Reshaping a three-helix minibinder against an ArsR/SmtB family transcription factor

Today's target was a metalloregulator, an ArsR/SmtB family transcription factor from Oscillibacter sp., and the sequence shown may be one domain of it. Proteins of this family typically switch genes in response to metal ions.

The target sequence was: MIEQRQELNRVAGYFKVLSDCSRIRILTLLLNDEYCVNDLAACLGMSKSAVSHQLRILRSECLVKSHRVGKQVFYSISDTYVQETLTAGKKHILRYFGGGSNRNE

The binder was an 84-residue minibinder, and its starting sequence was: SELMDVIKDVVDIFEEFMDFMESDLSEEEKRKVIKELTRRIKKLQKRARKLLDKLRAEGKEEDVEEVKFLQFAMAMMRVSLAAQ

The site lay almost entirely on target helices: an early stretch from Glu3 to Leu18, a short piece around Arg23 to Leu27, and a late stretch from Tyr81 to Arg95, with Leu63 contributed by a loop. Greasy residues such as Val11, Phe15 and Leu18 sat among charged ones such as Glu3, Glu61 and Glu84. The binder met this surface mainly with helices 1 and 3, while helix 2 added a few contacts near Tyr81 and Glu84.

Everything here, structures and binding outcomes alike, was computed from models of the two proteins together, not measured. Each design was compared with the reference, meaning the best design so far, so there is time to guess before each outcome.

The first design carried p.Lys8Arg + p.Glu66Phe. In the starting binder, Lys8 on helix 1 formed a salt bridge with the target's Glu3, and Glu66 on helix 3 hydrogen-bonded to the target's Gln4 and rested against its Leu8. With both substitutions in the binder, it was predicted to be a poorer binder than the reference, which stayed in place. Arg8 found no lasting partner on the target, and Phe66 kept only Leu8. Phenylalanine's side chain cannot hydrogen-bond as glutamate's can, which may have contributed, but the pair cannot be separated here.

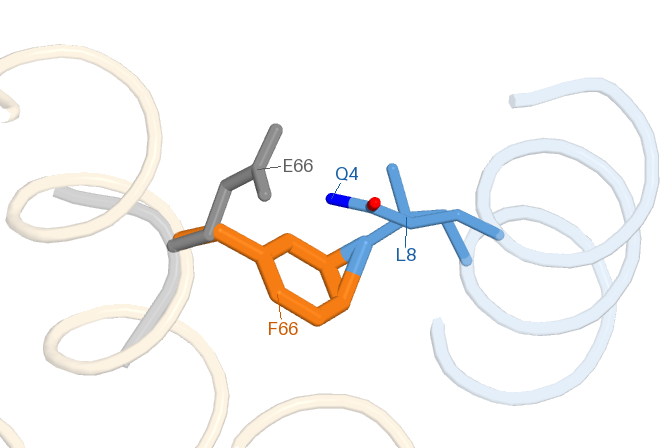
Close-up of p.Glu66Phe, with the old side chain in gray, the new one in orange, and the target's Gln4 and Leu8 in blue. Each close-up shows one of several predicted models, with close polar atoms joined by dashes; the description keeps to bonds found in a majority of the models.

Next came p.Leu3His, alone. Leu3, near the start of binder helix 1, packed against the target's Gln4. The predicted binding outcome, with the reference as the point of comparison, was a loss, and the reference stood. His3 only grazed Gln4, and the binder's Met18 also lost its contact with the target's Tyr14. Histidine is more polar than leucine, so it probably gained less from being buried here.

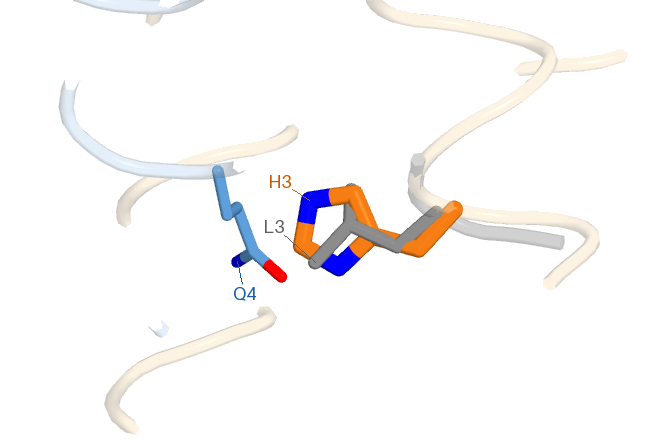
Close-up of p.Leu3His beside the target's Gln4.

The next design combined p.Phe14Met + p.Val79Ala. Phe14 on helix 1 packed among the target's Val11, Tyr14, Phe15 and Leu18. Val79 on helix 3 touched the target's Arg23, Ile57, Leu58 and Glu61. Owing to the two substitutions, the complex was expected to strengthen, and this design became the new reference. Met14 kept all four of its predecessor's contacts, while Ala79 kept only Arg23. The binder's Ser80 gained a hydrogen bond to that same Arg23. Methionine is greasy and flexible, so it plausibly suited the pocket, though the credit cannot be divided.

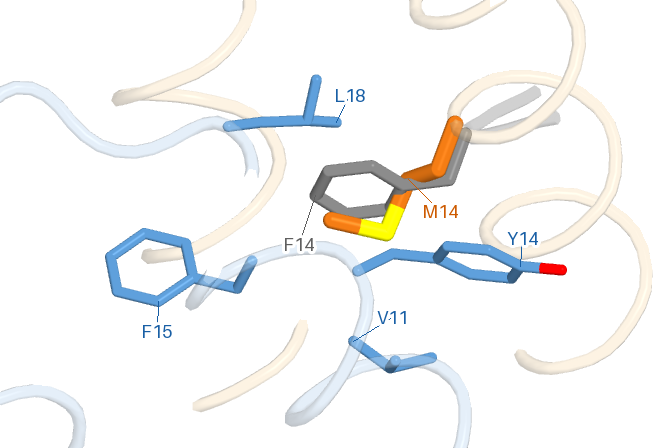
Close-up of p.Phe14Met among the target's Val11, Tyr14, Phe15 and Leu18.

Then p.Lys8Arg was tried by itself, at the position where lysine paired with the target's Glu3. The model said it left the interface with the target about as strong as before, so the reference was kept. Arg8 held the salt bridge to Glu3. Both side chains are positively charged, which likely explains the tie. It also suggests that arginine alone was not the problem in the first design, although the background had since changed.

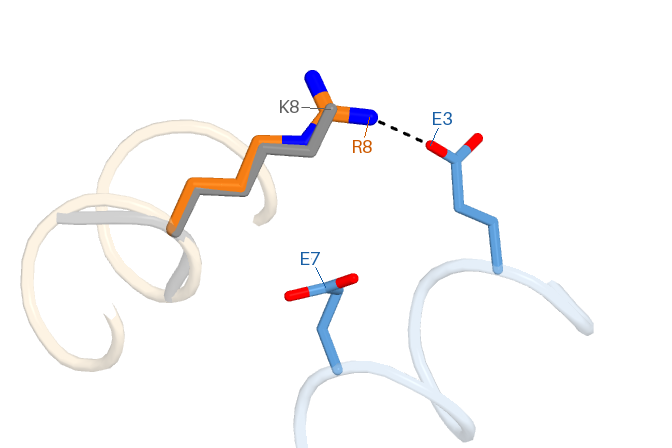
Close-up of p.Lys8Arg near the target's Glu3 and Glu7.

The next design paired p.Arg49Tyr + p.Glu65Tyr. Arg49 on helix 2 lay against the target's Tyr81, and Glu65 on helix 3 made only slight contact with the target's Ala88 and His92. Compared with the reference, the pair was predicted to reduce affinity for the target, and it was set aside. Tyr49 still met Tyr81, and Tyr65 found Lys91. However, the binder's Leu52, Lys68 and Leu70 lost contacts with the target's Tyr81, Glu84 and Leu8 respectively. Perhaps the bulky new ring at 65 crowded its neighbors.

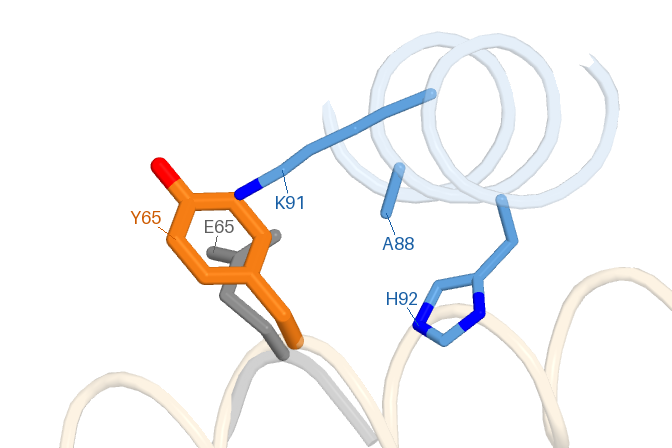
Close-up of p.Glu65Tyr near the target's Ala88, Lys91 and His92.

After that came p.Ala75Met + p.Arg78His, both on helix 3. Ala75 touched the target's Leu63, and Arg78 formed a salt bridge with its Glu61. Introduced into the binder, the pair gave a predicted affinity that was badly compromised, so the reference remained. Met75 reached both Leu63 and Thr85, yet His78 kept only a hydrogen bond and packing with Glu61. Histidine is mostly uncharged near neutral pH, so the lost charge pairing may have mattered.

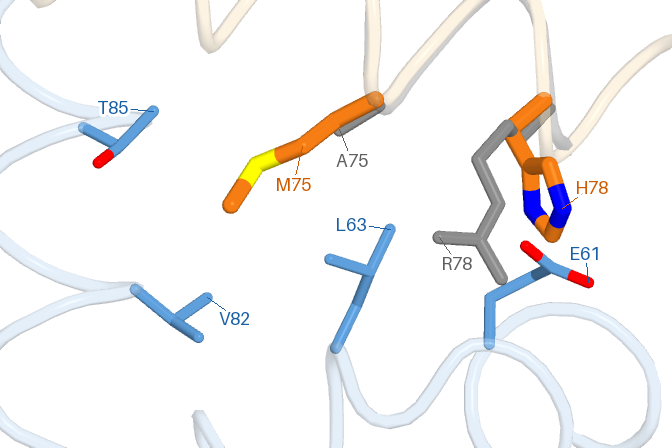
Close-up of p.Ala75Met + p.Arg78His with the target's Glu61, Leu63, Val82 and Thr85.

The following design carried p.Val11Thr + p.Glu66Leu. Val11 on helix 1 packed on the target's Arg10, while Glu66 again offered its hydrogen bond to Gln4 and its contact with Leu8. With both in the binder, it was predicted to be a far poorer binder than the reference, which held. Thr11 made only fleeting contacts, and Leu66 packed on Gln4 and Leu8 without the hydrogen bond. The binder's Leu3, Ile7 and Lys8 also lost target contacts. Threonine is close to valine in size but more polar, a possible part of the cause.

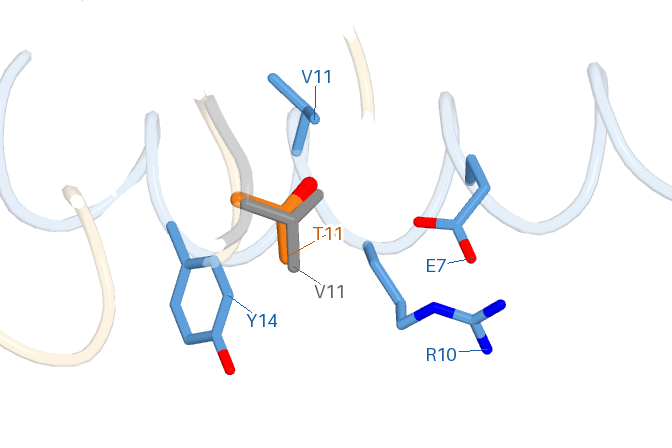
Close-up of p.Val11Thr near the target's Glu7, Arg10, Val11 and Tyr14.

Next was p.Met4Lys + p.Arg78Leu. Met4 on helix 1 covered the target's Glu3, Gln4 and Glu7; Arg78 held its salt bridge to Glu61. The predicted binding outcome, with the reference as the point of comparison, was a heavy loss, and nothing was carried forward. Lys4 and Leu78 both touched the target only lightly, and the binder's Lys8 lost its salt bridge to Glu3. Leucine has no charge to offer Glu61, which probably hurt.

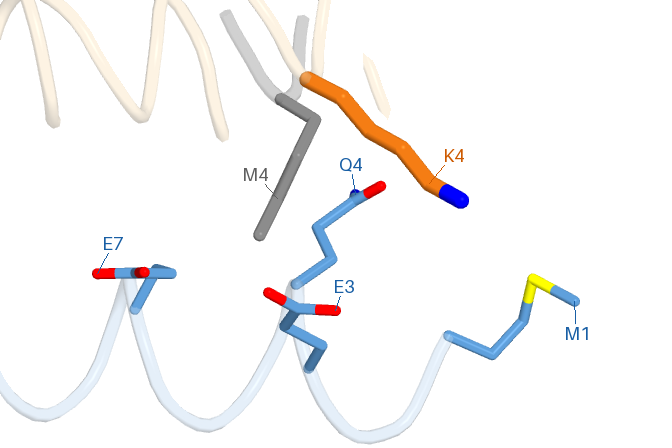
Close-up of p.Met4Lys near the target's Met1, Glu3, Gln4 and Glu7.

Then came p.Ala73Leu + p.Ala83Gly, on helix 3. Ala73 sat lightly by the target's Val11 and Phe15, and Ala83 by its Arg23 and Ile57. Owing to these substitutions, the complex was expected to weaken greatly, and the reference was retained. Leu73 packed firmly on Val11 and Phe15, but the binder's Met14 lost its contacts with those same two residues. The larger leucine may simply have taken methionine's space.

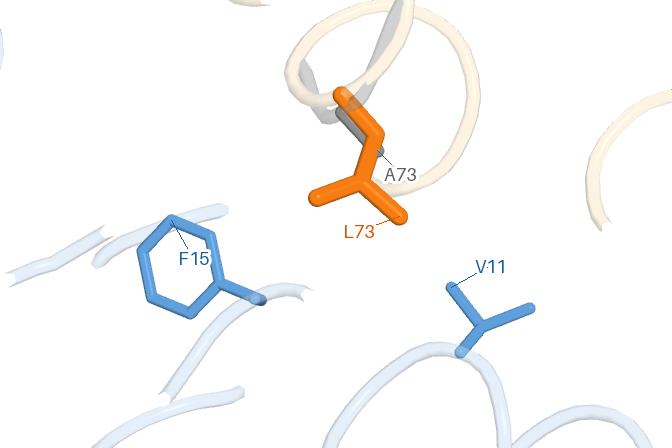
Close-up of p.Ala73Leu with the target's Val11 and Phe15.

The next design had p.Leu70Lys + p.Arg78Glu. Leu70 on helix 3 packed on the target's Leu8 and Val11, and Arg78 paired with Glu61. The model said the pair greatly weakened the interface with the target, and the reference stayed. No trustworthy arrangement of the complex emerged, so new contacts could not be read. Glu78 would bring a negative charge toward the target's own Glu61, a likely source of repulsion.

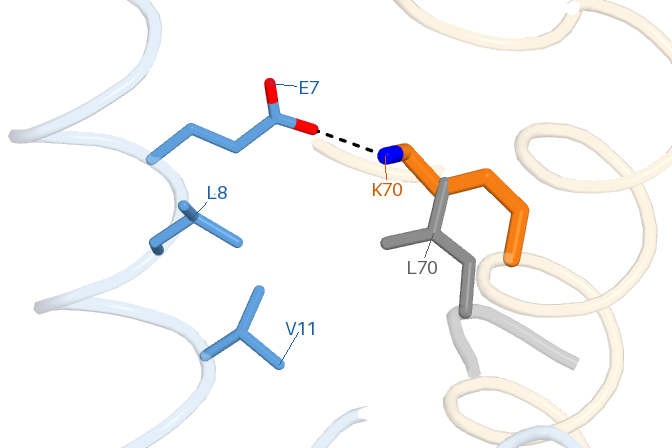
Close-up of p.Leu70Lys near the target's Glu7, Leu8 and Val11.

Next, p.Met14Gln + p.Phe72His changed two greasy positions. Met14 occupied the pocket described earlier, and Phe72 on helix 3 touched the target's Phe15, Thr85, Leu86, Gly89 and Ile93. Compared with the reference, the pair was predicted to reduce affinity for the target sharply, and it was dropped. The modeled complex was again too uncertain to interpret. Both newcomers are more polar than what they replaced, a poor match for largely greasy surroundings.

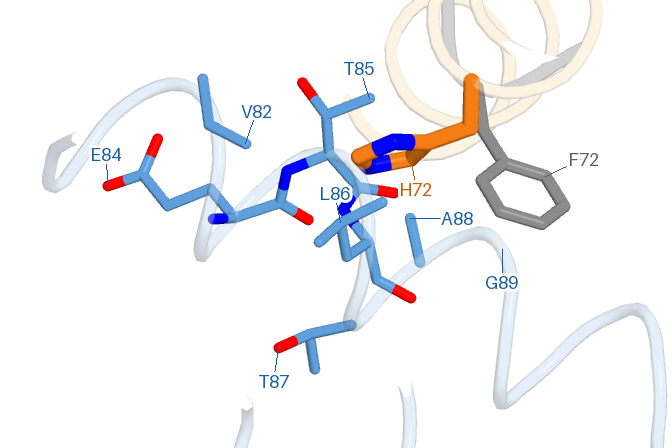
The p.Phe72His variant laid onto the earlier design's pose, near the target's Val82, Glu84, Thr85, Leu86, Thr87, Ala88 and Gly89.

The design after that joined p.Glu66Trp + p.Ala79Glu. Glu66 had its hydrogen bond to Gln4 and its contact with Leu8, and Ala79 lay against the target's Arg23. Introduced into the binder, the pair gave a predicted affinity that was severely compromised, leaving the reference unchanged. An acid near Arg23 might have looked attractive, but the model settled on no reliable placement, and the contacts cannot tell us why.

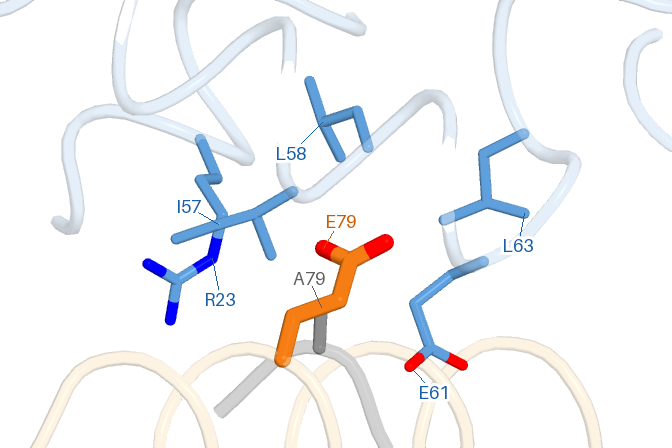
Close-up of p.Ala79Glu near the target's Arg23, Ile57, Leu58, Glu61 and Leu63.

Then p.Glu66Lys + p.Leu70Trp were combined, replacing the residue that hydrogen-bonded to Gln4 and the leucine packed on Leu8 and Val11. With both in the binder, it was predicted to be a much poorer binder than the reference, which stood. Once more no dependable complex was found. Lysine reversed the charge at 66 and tryptophan added bulk at 70, but which of them mattered more remains open.

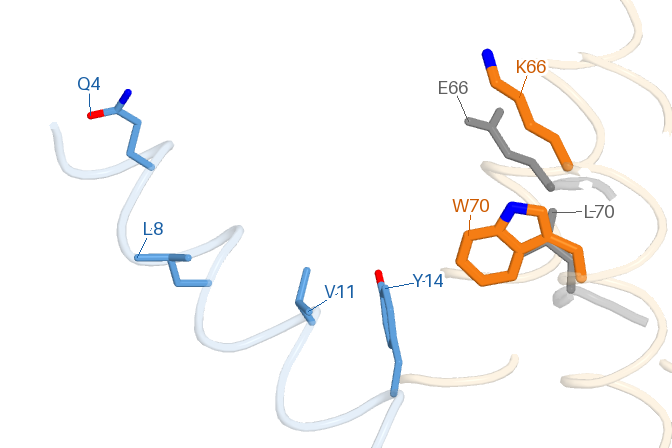
Close-up of p.Leu70Trp + p.Glu66Lys near the target's Gln4, Leu8, Val11 and Tyr14.

Next, p.Phe69Trp was tested alone. Phe69 on helix 3 packed on the target's Val11, Ala12 and His92. The predicted binding outcome, with the reference as the point of comparison, was a gain, and this design became the new reference. Trp69 kept those contacts and added Phe15 and Gly89. The side chain of the binder's Ser80 also gained a hydrogen bond to the backbone of the target's Leu18, although Leu52, Glu66 and Lys68 each lost a contact. The larger aromatic surface likely outweighed those losses.

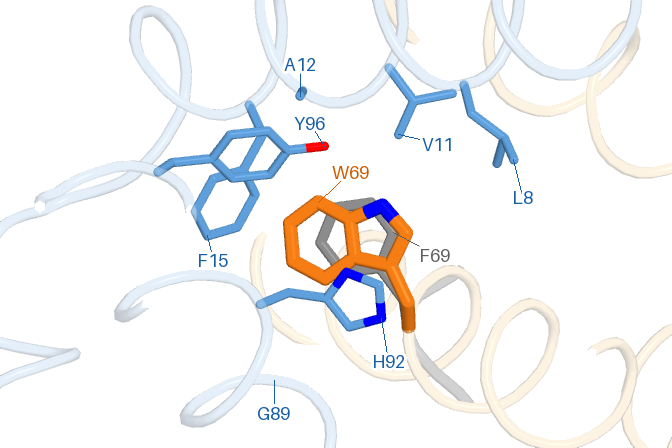
Close-up of p.Phe69Trp with the target's Leu8, Val11, Ala12, Phe15, Gly89, His92 and Tyr96.

Building on that came p.Lys68Leu + p.Ala75Met. Lys68 on helix 3 rested on the target's Ala88, and Ala75 now only skimmed its Leu63. Owing to the pair, the complex was expected to strengthen, and the reference moved forward again. Leu68 touched Glu84, Thr85 and Ala88; Met75 reached Leu63, Tyr81 and Thr85. The binder's Leu52 and Gln71 also packed on Tyr81. More greasy surface probably helped, but the two were not separated. Met75 had earlier appeared in a losing design, alongside His78.

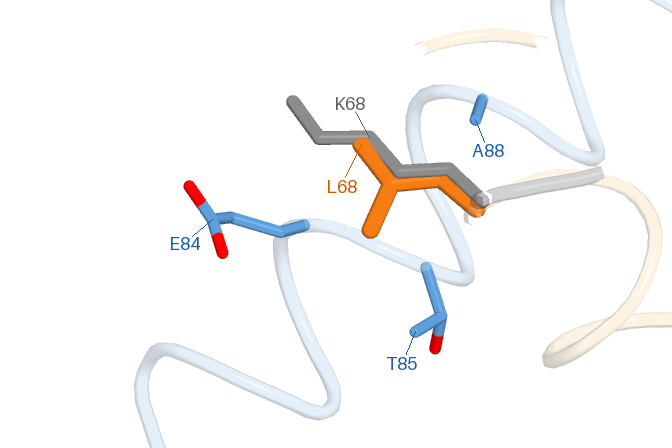
Close-up of p.Lys68Leu with the target's Glu84, Thr85 and Ala88.

The next design carried p.Met4Asn + p.Met18Tyr on helix 1. Met4 covered Glu3, Gln4 and Glu7, and Met18 packed on the target's Tyr14, Val17 and Leu18. The model said the pair greatly weakened the interface with the target, and the reference held. Asn4 kept no lasting contact, Tyr18 moved to Lys16, and the whole binder shifted, costing its Ile7 all three target contacts. Asparagine is smaller and more polar than methionine, which may have loosened this end.

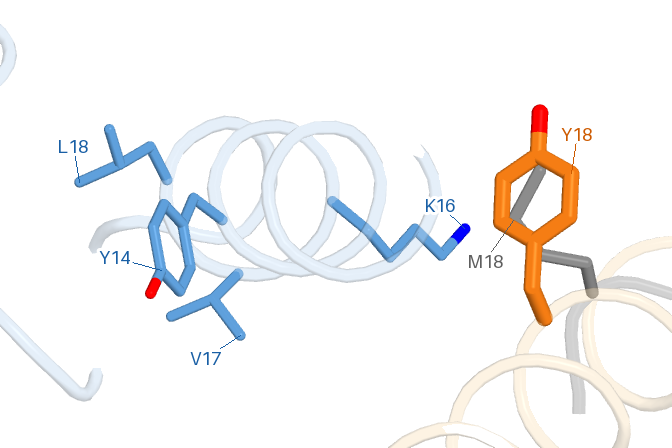
Close-up of p.Met18Tyr near the target's Tyr14, Lys16, Val17 and Leu18.

Then came p.Met4Val + p.Gln71Pro. Met4 had the same role as before, and Gln71 on helix 3 hydrogen-bonded to the target's Tyr81 while packing on Tyr81 and Thr85. Compared with the reference, the pair was predicted to reduce affinity for the target severely, and it was not kept. Val4 held nothing steadily, Pro71 kept only Thr85, and Ile7 again lost its contacts. Proline tends to disrupt a helix, a plausible contributor.

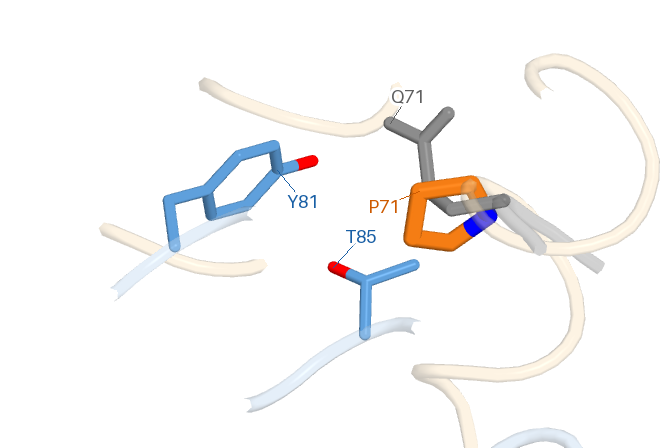
Close-up of p.Gln71Pro with the target's Tyr81 and Thr85.

The following design made p.Trp69Phe + p.Met75Ile. Trp69 spanned Val11, Ala12, Phe15, Gly89 and His92, and Met75 touched Leu63, Tyr81 and Thr85. Introduced into the binder, the pair gave a predicted affinity that was compromised, and the reference stayed. Phe69 gave up Phe15 and Gly89, and Ile75 gave up Tyr81. The smaller ring covers less surface, in line with the earlier gain from tryptophan, though isoleucine may share the blame.

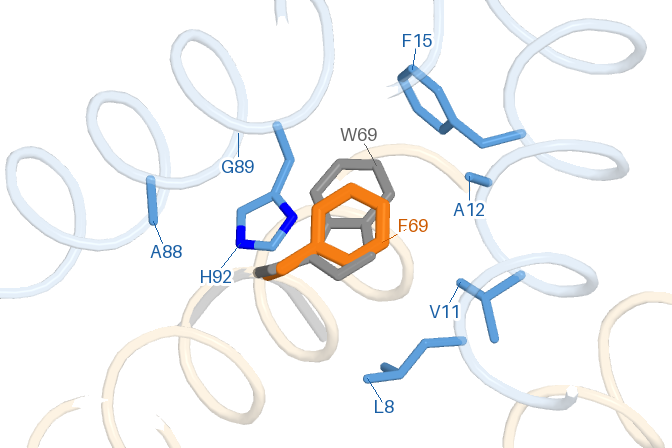
Close-up of p.Trp69Phe with the target's Leu8, Val11, Ala12, Phe15, Ala88, Gly89 and His92.

Another design combined p.Arg49Trp + p.Met76Leu. Arg49 lay on the target's Tyr81, and Met76 on helix 3 packed on its Phe15 and Leu27. With both in the binder, it was predicted to be a far poorer binder than the reference, which was kept. Trp49 touched Tyr81 and Thr85, while Leu76 swapped Leu27 for Leu18 and Ile24. Elsewhere, Trp69 lost Gly89, and Ser80 lost its hydrogen bond to Leu18. These modest shifts do not fully explain so large a drop.

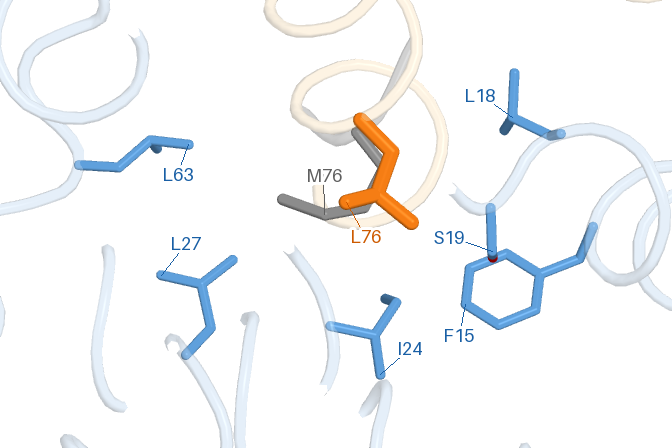
Close-up of p.Met76Leu with the target's Phe15, Leu18, Ser19, Ile24, Leu27 and Leu63.

That was the end of the series, and the best design overall was the one that introduced Leu68 and Met75. It differed from the start by p.Phe14Met + p.Lys68Leu + p.Phe69Trp + p.Ala75Met + p.Val79Ala, and was predicted to bind far better than the starting design. Whether it binds in reality is unknown.

The final binder sequence was: SELMDVIKDVVDIMEEFMDFMESDLSEEEKRKVIKELTRRIKKLQKRARKLLDKLRAEGKEEDVEEVLWLQFAMMMMRASLAAQ

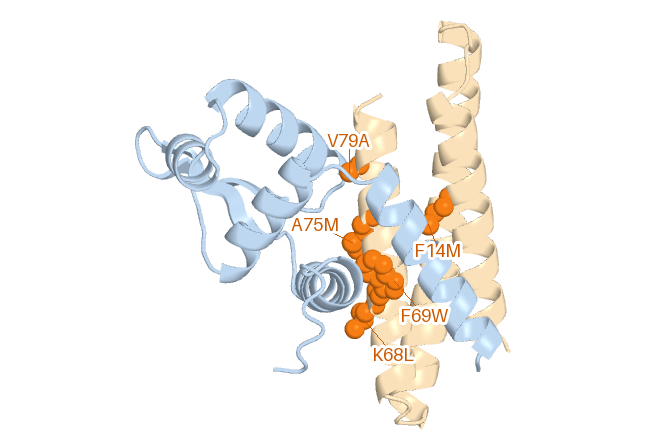
The whole final complex, with the target in pale blue, the binder in pale orange, and the side chains that differ from the start as orange spheres.

So what did this target want from a binder? The predictions favored a greasy core facing Val11, Phe15 and Leu18 and the helix from Tyr81 to Ile93. The clearest single lesson was at 69, where tryptophan outdid phenylalanine. Methionine at 14 and 75 and leucine at 68 belonged to winning pairs, so their separate shares stay uncertain. Leucine at 3 was favored over histidine.

Around that core, charge needed matching. Position 8 wanted a positive side chain for the target's Glu3, and lysine and arginine served about equally. Arginine at 78 faced Glu61, and every design that replaced it did much worse, though always alongside another change. The same caution applied to Glu66 and Met4, where no replacement paid off.

As for what to avoid, the predictions disfavored designs that put polar side chains at 11, 14, 70 or 72, added bulk at 73, or placed proline at 71. Aromatic rings at 49 did not help either, even while touching Tyr81. Those warnings came from paired substitutions, so they are best held as leanings, and tested one at a time.